Designing a Nanobody Against a Glyoxalase-Like Domain

This site asks a binder to cover aromatic and aliphatic side chains while accommodating the charged and amide groups that lie among them. Burying nonpolar surface is generally favorable, but a polar group stripped of water needs a new partner. The target is a glyoxalase-like domain-containing protein from the Terrabacteria group, and the binder is a nanobody of 113 residues.

Target sequence: MQIVLDAQDTQRLATFWAAALADRGYRLPTPPDGAPDWPTWLRAQGVPEEQWGAGFALDNDDPAQPRLYLQRVPEGKTTKNRVHLDLLAGGGAGVPLPEQEQRVDAAVERLVAAGAVLVERRTELGVHWAVLLDPEGNEFCA

Starting nanobody: EVQLVESGGGVVQPGGSLRLSCVASRIDVSRSLMAWYRQTPGNQRDWLATIMFGFVFLYADSVKGRFTVSRDNAKNTVYLQMNSLRPEDTALYYCRDDTGSYWGQGTLVTVSS

This is the structural model for those sequences.
Amino acid sequence: MQIVLDAQDTQRLATFWAAALADRGYRLPTPPDGAPDWPTWLRAQGVPEEQWGAGFALDNDDPAQPRLYLQRVPEGKTTKNRVHLDLLAGGGAGVPLPEQEQRVDAAVERLVAAGAVLVERRTELGVHWAVLLDPEGNEFCA
Amino acid sequence: EVQLVESGGGVVQPGGSLRLSCVASRIDVSRSLMAWYRQTPGNQRDWLATIMFGFVFLYADSVKGRFTVSRDNAKNTVYLQMNSLRPEDTALYYCRDDTGSYWGQGTLVTVSS
């Protein structure tokens, strides 16, 4: 199974999600031929600039992890996402609630520094989590 | 060792079509940057089209609308469908895995009246 995210800016969103999912082994793919970054390699190949953002994948060496793709679309987000990712930063109900809160706070700080927007924090049935937006306004939980 | 084998080249009249194939071994085309290039004598190889990770399709302006890249992941094969061929499309056509810098040996396409 693969997960595809629609994006207006695939490289920006891939950069965010690589940072957000780094602890699960996701990372930006390495450009070929020893290029320092993807724009340098794409320019050297002669790829027209309007195509540089057509799509982007995150690498993960663990075959049990779903592949994550970013696909360029012209449309911006207008309504609530019907599917969202949950990073499970608090560790679930088996973790004492004060420790869940500390883990979620640390994750929120890191995610906001990477470009997320905090919407709210919630606690239900002994589980604590945060609701955030990615840089393109897509809801996710941590 | 990675191995790329191109086929499907031949002689065709202007306006005709050909489909080139590139069978890969020891790499997974769905996880690779697979590309097509062509070369005329005395010139550098020109990039034509890329399939990034089996999903993203990129084209040089010179072939956009006439050439289509595709893949068959079950056969670990990439294709170049060439339509509306012109005499200037005459070249040796190469498949490349850009990720690992591996080249095929090429297949010759000749477009002549």

Every structure here is a computed model of the complex, and every outcome is a prediction, not a measurement. Numbering runs sequentially along each chain, without an antibody scheme. Target residues are labeled as such, and all others belong to the nanobody. Each mutant is made from and compared with the incumbent, the best design so far.

1. F55→W/R96→L enlarges a CDR2 ring lying against target V4, Y69 and Q71, and replaces a CDR3 arginine paired with target D33. Predicted affinity decreases sharply, and the starting design stays. The mutant has no reliably modeled pose, and either the added bulk or the lost salt bridge could be responsible.

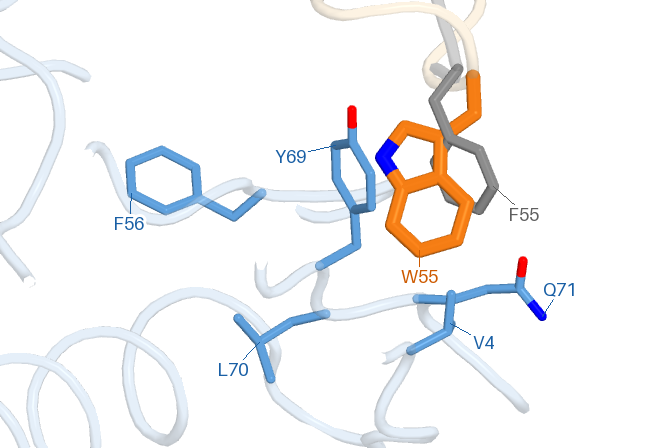
F55→W overlaid on the incumbent's pose, with the old side chain gray, the new one orange, and target residues including V4, Y69 and Q71 blue. Only one of the repeated predictions is pictured each time, with dashes for its possible hydrogen bonds; a bond that most other predictions lack is treated as absent in the text.

2. Y59→N/S101→R changes a CDR2 tyrosine with a backbone hydrogen bond to target Q51 and a CDR3 serine bonded to target D33. The result is a large decrease in predicted affinity. Arginine could in principle pair with the aspartate, but no dependable complex emerges, and the two effects cannot be separated.

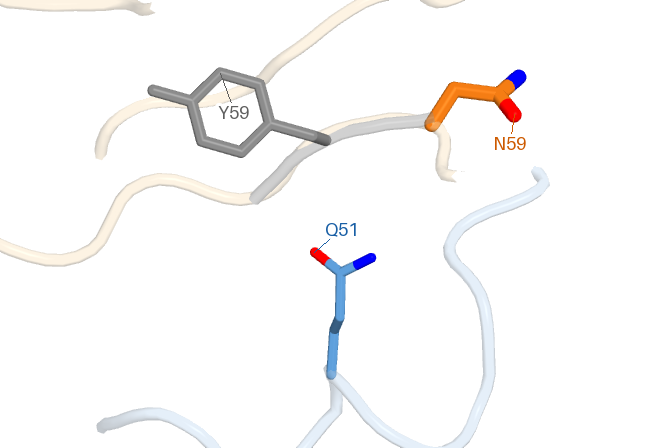
Y59→N overlaid on the incumbent's pose, beside target Q51.

3. S30→L/F53→Q alters a CDR1 serine that grazes target R67 and Y69, and a CDR2 ring resting on target P29, A57 and Y69. Predicted affinity falls steeply, leaving the binding mode uncertain. Glutamine is plausibly a poor substitute on this largely nonpolar patch, though the leucine may also contribute.

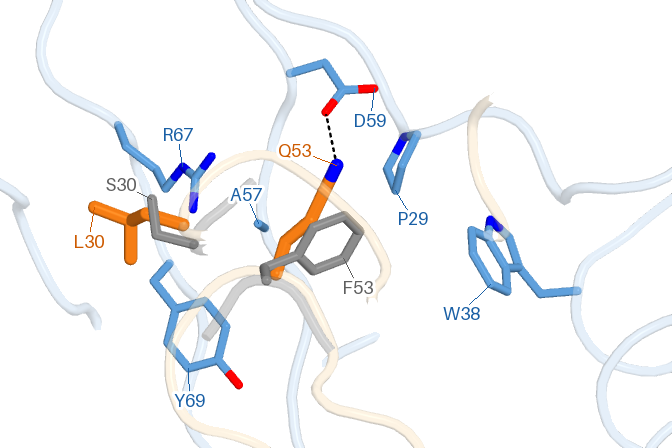
S30→L/F53→Q with target P29, W38, A57, R67 and Y69.

4. F55→K/V56→T makes adjacent CDR2 positions polar. F55 touches target V4, Y69 and Q71, while V56 lies against target A54 and G55. Predicted affinity increases, and this mutant becomes the incumbent. K55 still contacts target Y69, and T56 keeps valine's packing while hydrogen bonding to that tyrosine. Elsewhere, R31 gains a salt bridge to target D59, L33 reaches target W41, and F53 makes a backbone hydrogen bond to target R67. Threonine may help by adding a hydroxyl within valine's shape, but neither mutation is tested alone.

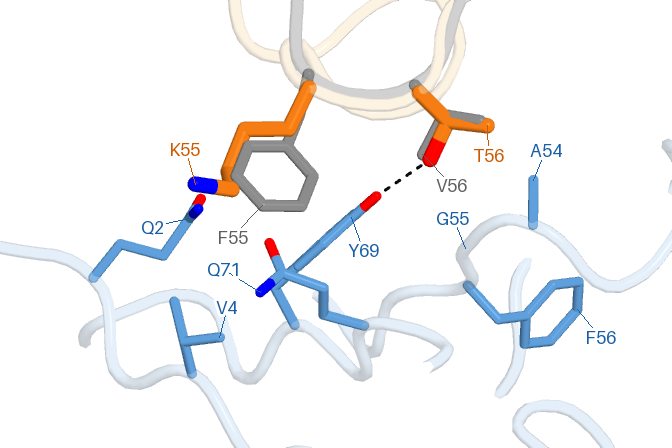
F55→K/V56→T with target V4, A54, G55, Y69 and Q71.

5. Y59→F removes the hydroxyl from the tyrosine that has a backbone bond to target Q51. Predicted affinity decreases, so tyrosine is retained. The bond survives in the mutant, and the contacts do not explain the loss.

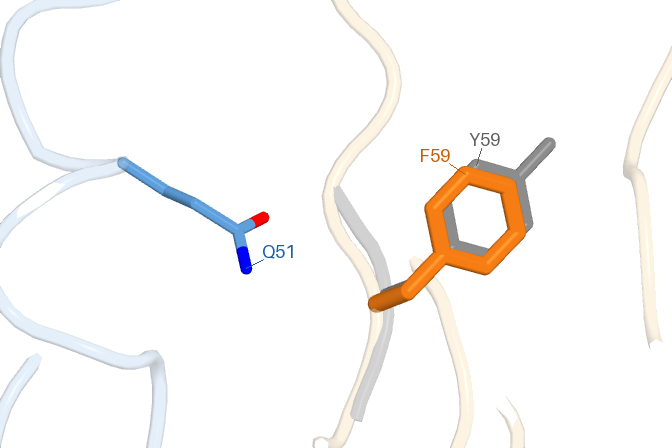
Y59→F beside target Q51.

6. R31→K/K55→A replaces a CDR1 arginine that pairs with target D59 and lies against the like-charged target R67, and shortens the lysine on target Y69. A large drop in predicted affinity follows. K31 touches target R67 and makes a backbone hydrogen bond to it, but lacks the salt bridge. A55 still meets target Y69, S101 bonds to target D33, and L33 leaves target W41. The cost may lie in these rearrangements or in losing the long, charged side chain at 55.

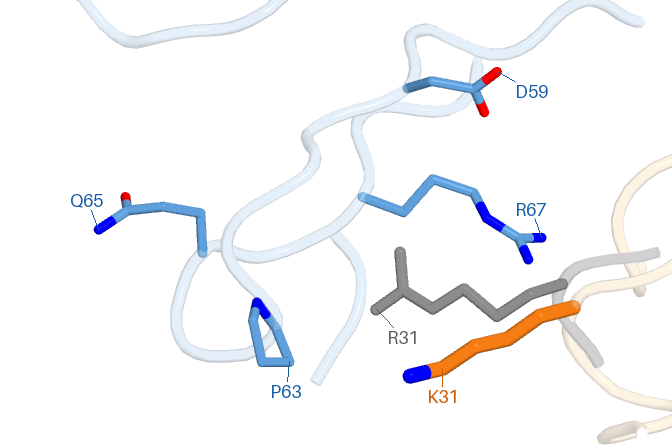
R31→K with target D59, P63, Q65 and R67.

7. G54→D/L58→S puts an acid where a CDR2 glycine brushes target R67, and shrinks a leucine that covers target V47 and Q51. Predicted affinity decreases greatly, and the nanobody cannot be placed with confidence. Lost nonpolar contact at 58 is one likely cause, and the new charge may be another.

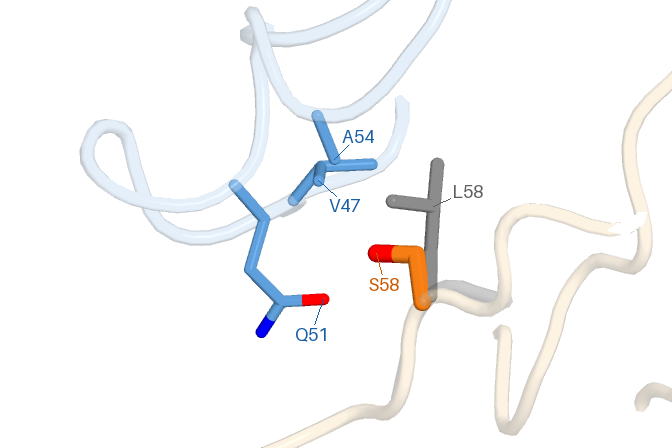
L58→S overlaid on the incumbent's pose, with target V47, Q51 and A54.

8. F53→Y/R96→L adds a hydroxyl to a ring surrounded by target P29, W38, G55, F56, A57 and Y69, and removes the arginine paired with target D33. Predicted affinity drops markedly, with no trustworthy pose. Both mutants carrying R96→L fare badly, which suggests that the salt bridge matters and leaves tyrosine's own effect unknown.

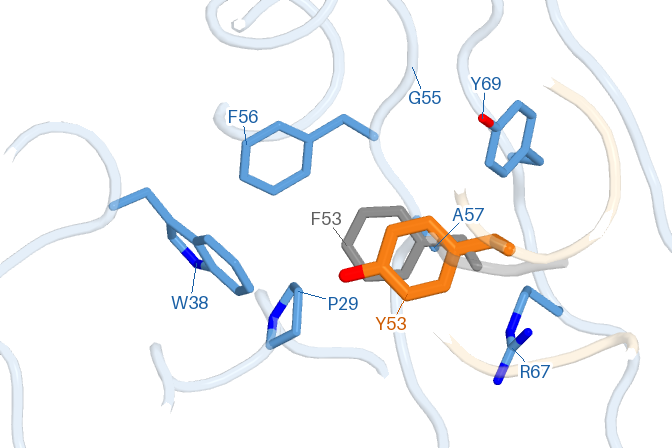
F53→Y with target P29, W38, F56, A57 and Y69.

9. R31→G/L33→G strips CDR1 of the arginine contacting target D59 and R67 and the leucine against target P32, W38 and W41. The decrease in predicted affinity is large, and the model settles on no clear arrangement. Glycines probably both sacrifice packing and loosen the loop.

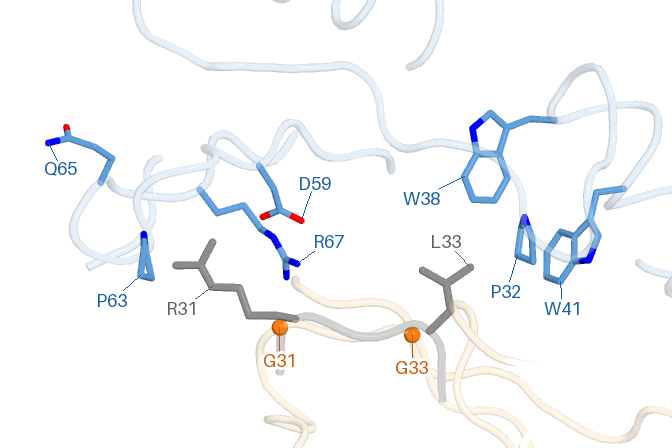
R31→G/L33→G overlaid on the incumbent's pose, with target P32, W38, W41, D59 and R67.

10. K55→I/T56→V puts hydrocarbon side chains in place of the lysine touching target Y69 and the threonine hydrogen bonded to it. Predicted affinity decreases. Both new residues preserve the packing, and F53 gains a backbone bond to target Y69, but the threonine's hydrogen bond and the R31 salt bridge disappear. As with mutant 4, a polar pair appears to suit this patch better.

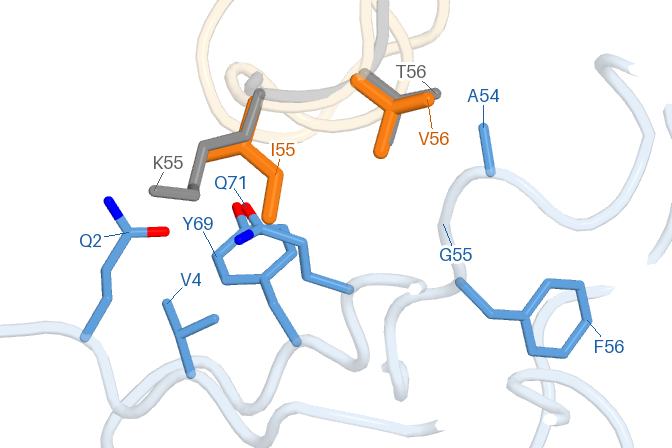
K55→I/T56→V with target A54, G55, Y69 and Q71.

11. T56→S/R96→Y trims the threonine that meets target A54, G55 and Y69, and replaces the ionic partner of target D33. Predicted affinity falls far below the incumbent's. No reliable contacts can be read, but serine retains a hydroxyl, so the missing methyl group or the change at 96 is the likelier cause.

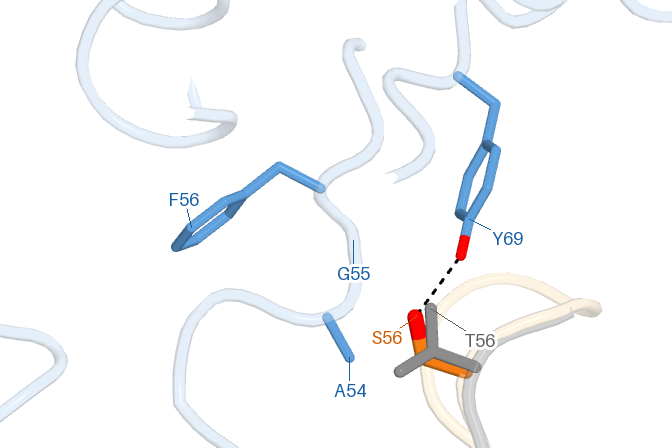
T56→S with target A54, G55, F56 and Y69.

12. L33→A/T56→F shortens the leucine on target P32, W38 and W41, and installs a ring where threonine meets target A54, G55 and Y69. Predicted affinity decreases strongly, and the pose is unresolved. Alanine may leave a gap, while phenylalanine may crowd the target backbone.

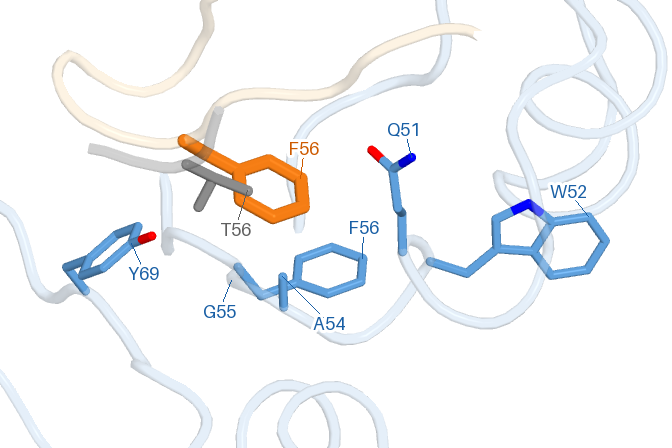
T56→F with target Q51, W52, A54, G55 and Y69.

13. G54→K adds a long, positive side chain where glycine makes only glancing contact with target R67. Predicted affinity increases, and the mutation is carried forward. K54 lies against target V4 and Y69, K55 reaches target Q71, and T56 bonds to the backbone of target G55. The gain belongs to this single mutation, probably because lysine's methylene chain fills unused space. The R31 salt bridge and the F53 backbone bond to target R67 are lost, so neither seems indispensable.

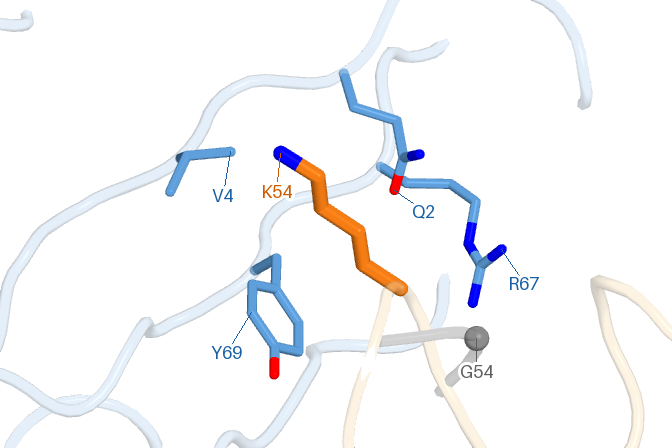
G54→K with target Q2, V4, R67 and Y69.

14. Y59→H substitutes a smaller, more polar ring at the position with a backbone bond to target Q51. Predicted affinity declines steeply, and no convincing complex is found. Together with Y59→F, this suggests a role for the whole tyrosine side chain that the contacts do not reveal.

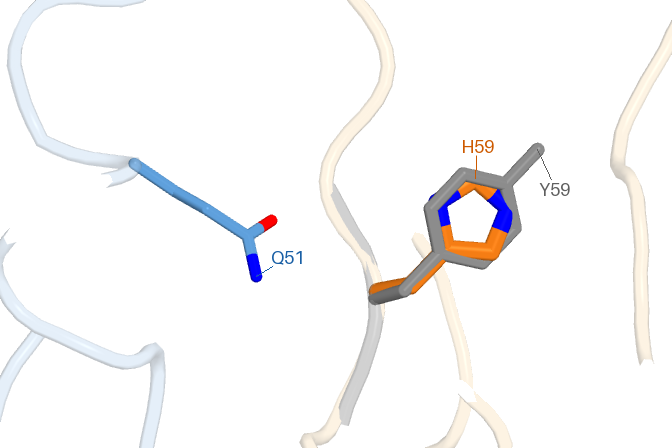
Y59→H overlaid on the incumbent's pose, beside target Q51.

15. S30→D/L33→I changes a serine that now has a backbone hydrogen bond to target R67, and reshapes the leucine on target P32 and W38. An increase in predicted affinity makes this the incumbent. D30 forms a salt bridge with target R67, while I33 keeps leucine's partners. Charge pairing is a plausible explanation, although isoleucine may also fit better.

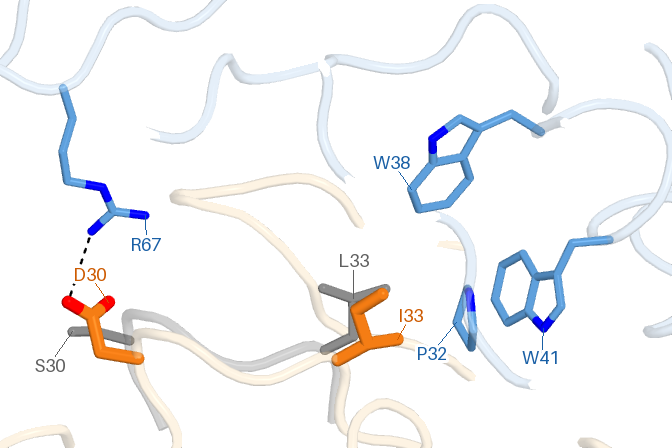
S30→D/L33→I with target P32, W38, W41 and R67.

16. F53→W/D98→G enlarges the ring among target P29, W38, F56, A57 and Y69, and removes a CDR3 aspartate that touches target P32 and bonds to target Q45. Predicted affinity decreases. W53 keeps the ring's contacts and adds target G55, but G98 only skims target P32 and loses the hydrogen bond. D30 also loses its salt bridge. These polar losses may outweigh any extra packing.

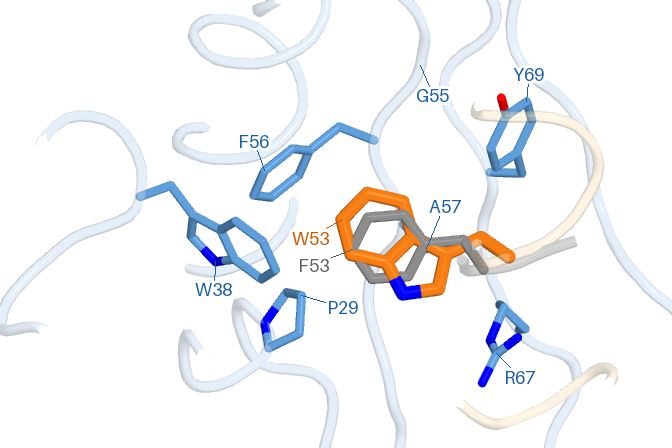
F53→W with target P29, W38, G55, F56, A57 and Y69.

17. I33→E/L58→N introduces polar groups where isoleucine meets target P32 and W38 and leucine meets target V47 and Q51. Predicted affinity decreases sharply, and the incumbent stands. The mutant's placement is uncertain, but both groups would probably shed water without finding good partners.

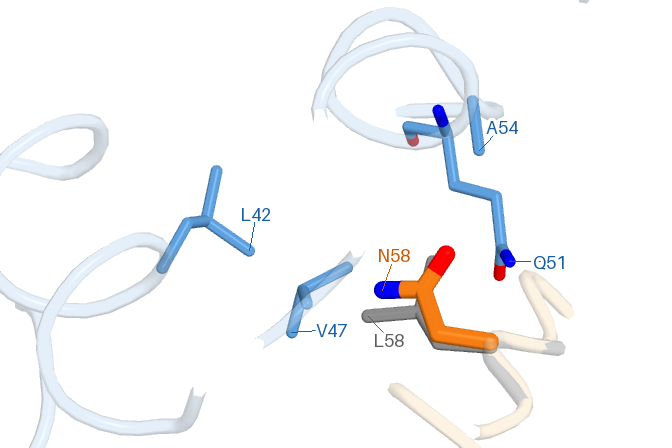
L58→N overlaid on the incumbent's pose, with target L42, V47, Q51 and A54.

The best design is mutant 15, which carries S30→D/L33→I/G54→K/F55→K/V56→T. Its predicted affinity is much higher than that of the starting nanobody, and its interface is modeled with moderate confidence.

Final sequence: EVQLVESGGGVVQPGGSLRLSCVASRIDVDRSIMAWYRQTPGNQRDWLATIMFKKTFLYADSVKGRFTVSRDNAKNTVYLQMNSLRPEDTALYYCRDDTGSYWGQGTLVTVSS

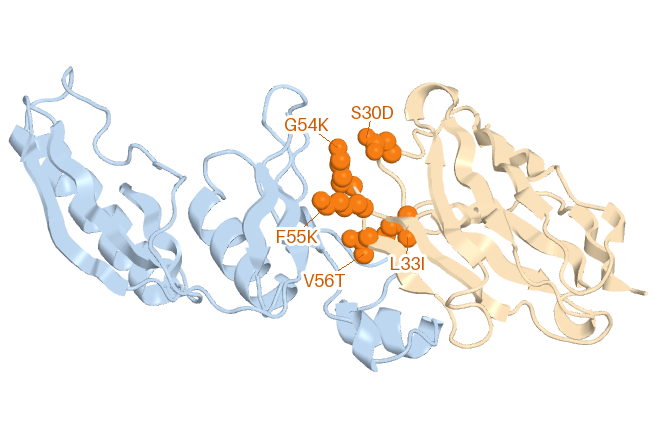
The final complex, with the target pale blue, the nanobody pale orange, and side chains that differ from the start as orange spheres.

The predictions favor a nonpolar center: phenylalanine at 53 among target P29, W38, F56, A57 and Y69, a branched aliphatic residue at 33 against target P32 and W38, and leucine at 58 against target V47 and Q51. M52 and the framework residues Y37 and W47 also contact the target, though they are never varied.

Around target Y69, the preferred combination is lysines at 54 and 55, whose long chains pack while ending in polar groups, and threonine at 56, which is compact and can hydrogen bond. The favored design also pairs D30 with target R67, R96 with target D33, and D98 with target Q45, and it keeps tyrosine at 59.

The models disfavor replacing Y59 or R96, placing tiny or polar residues at 33 and 58, departing from phenylalanine at 53, and making 55 and 56 nonpolar together. Only the preferences at 54 and 59 rest on single mutations, and the others are inferred from paired changes.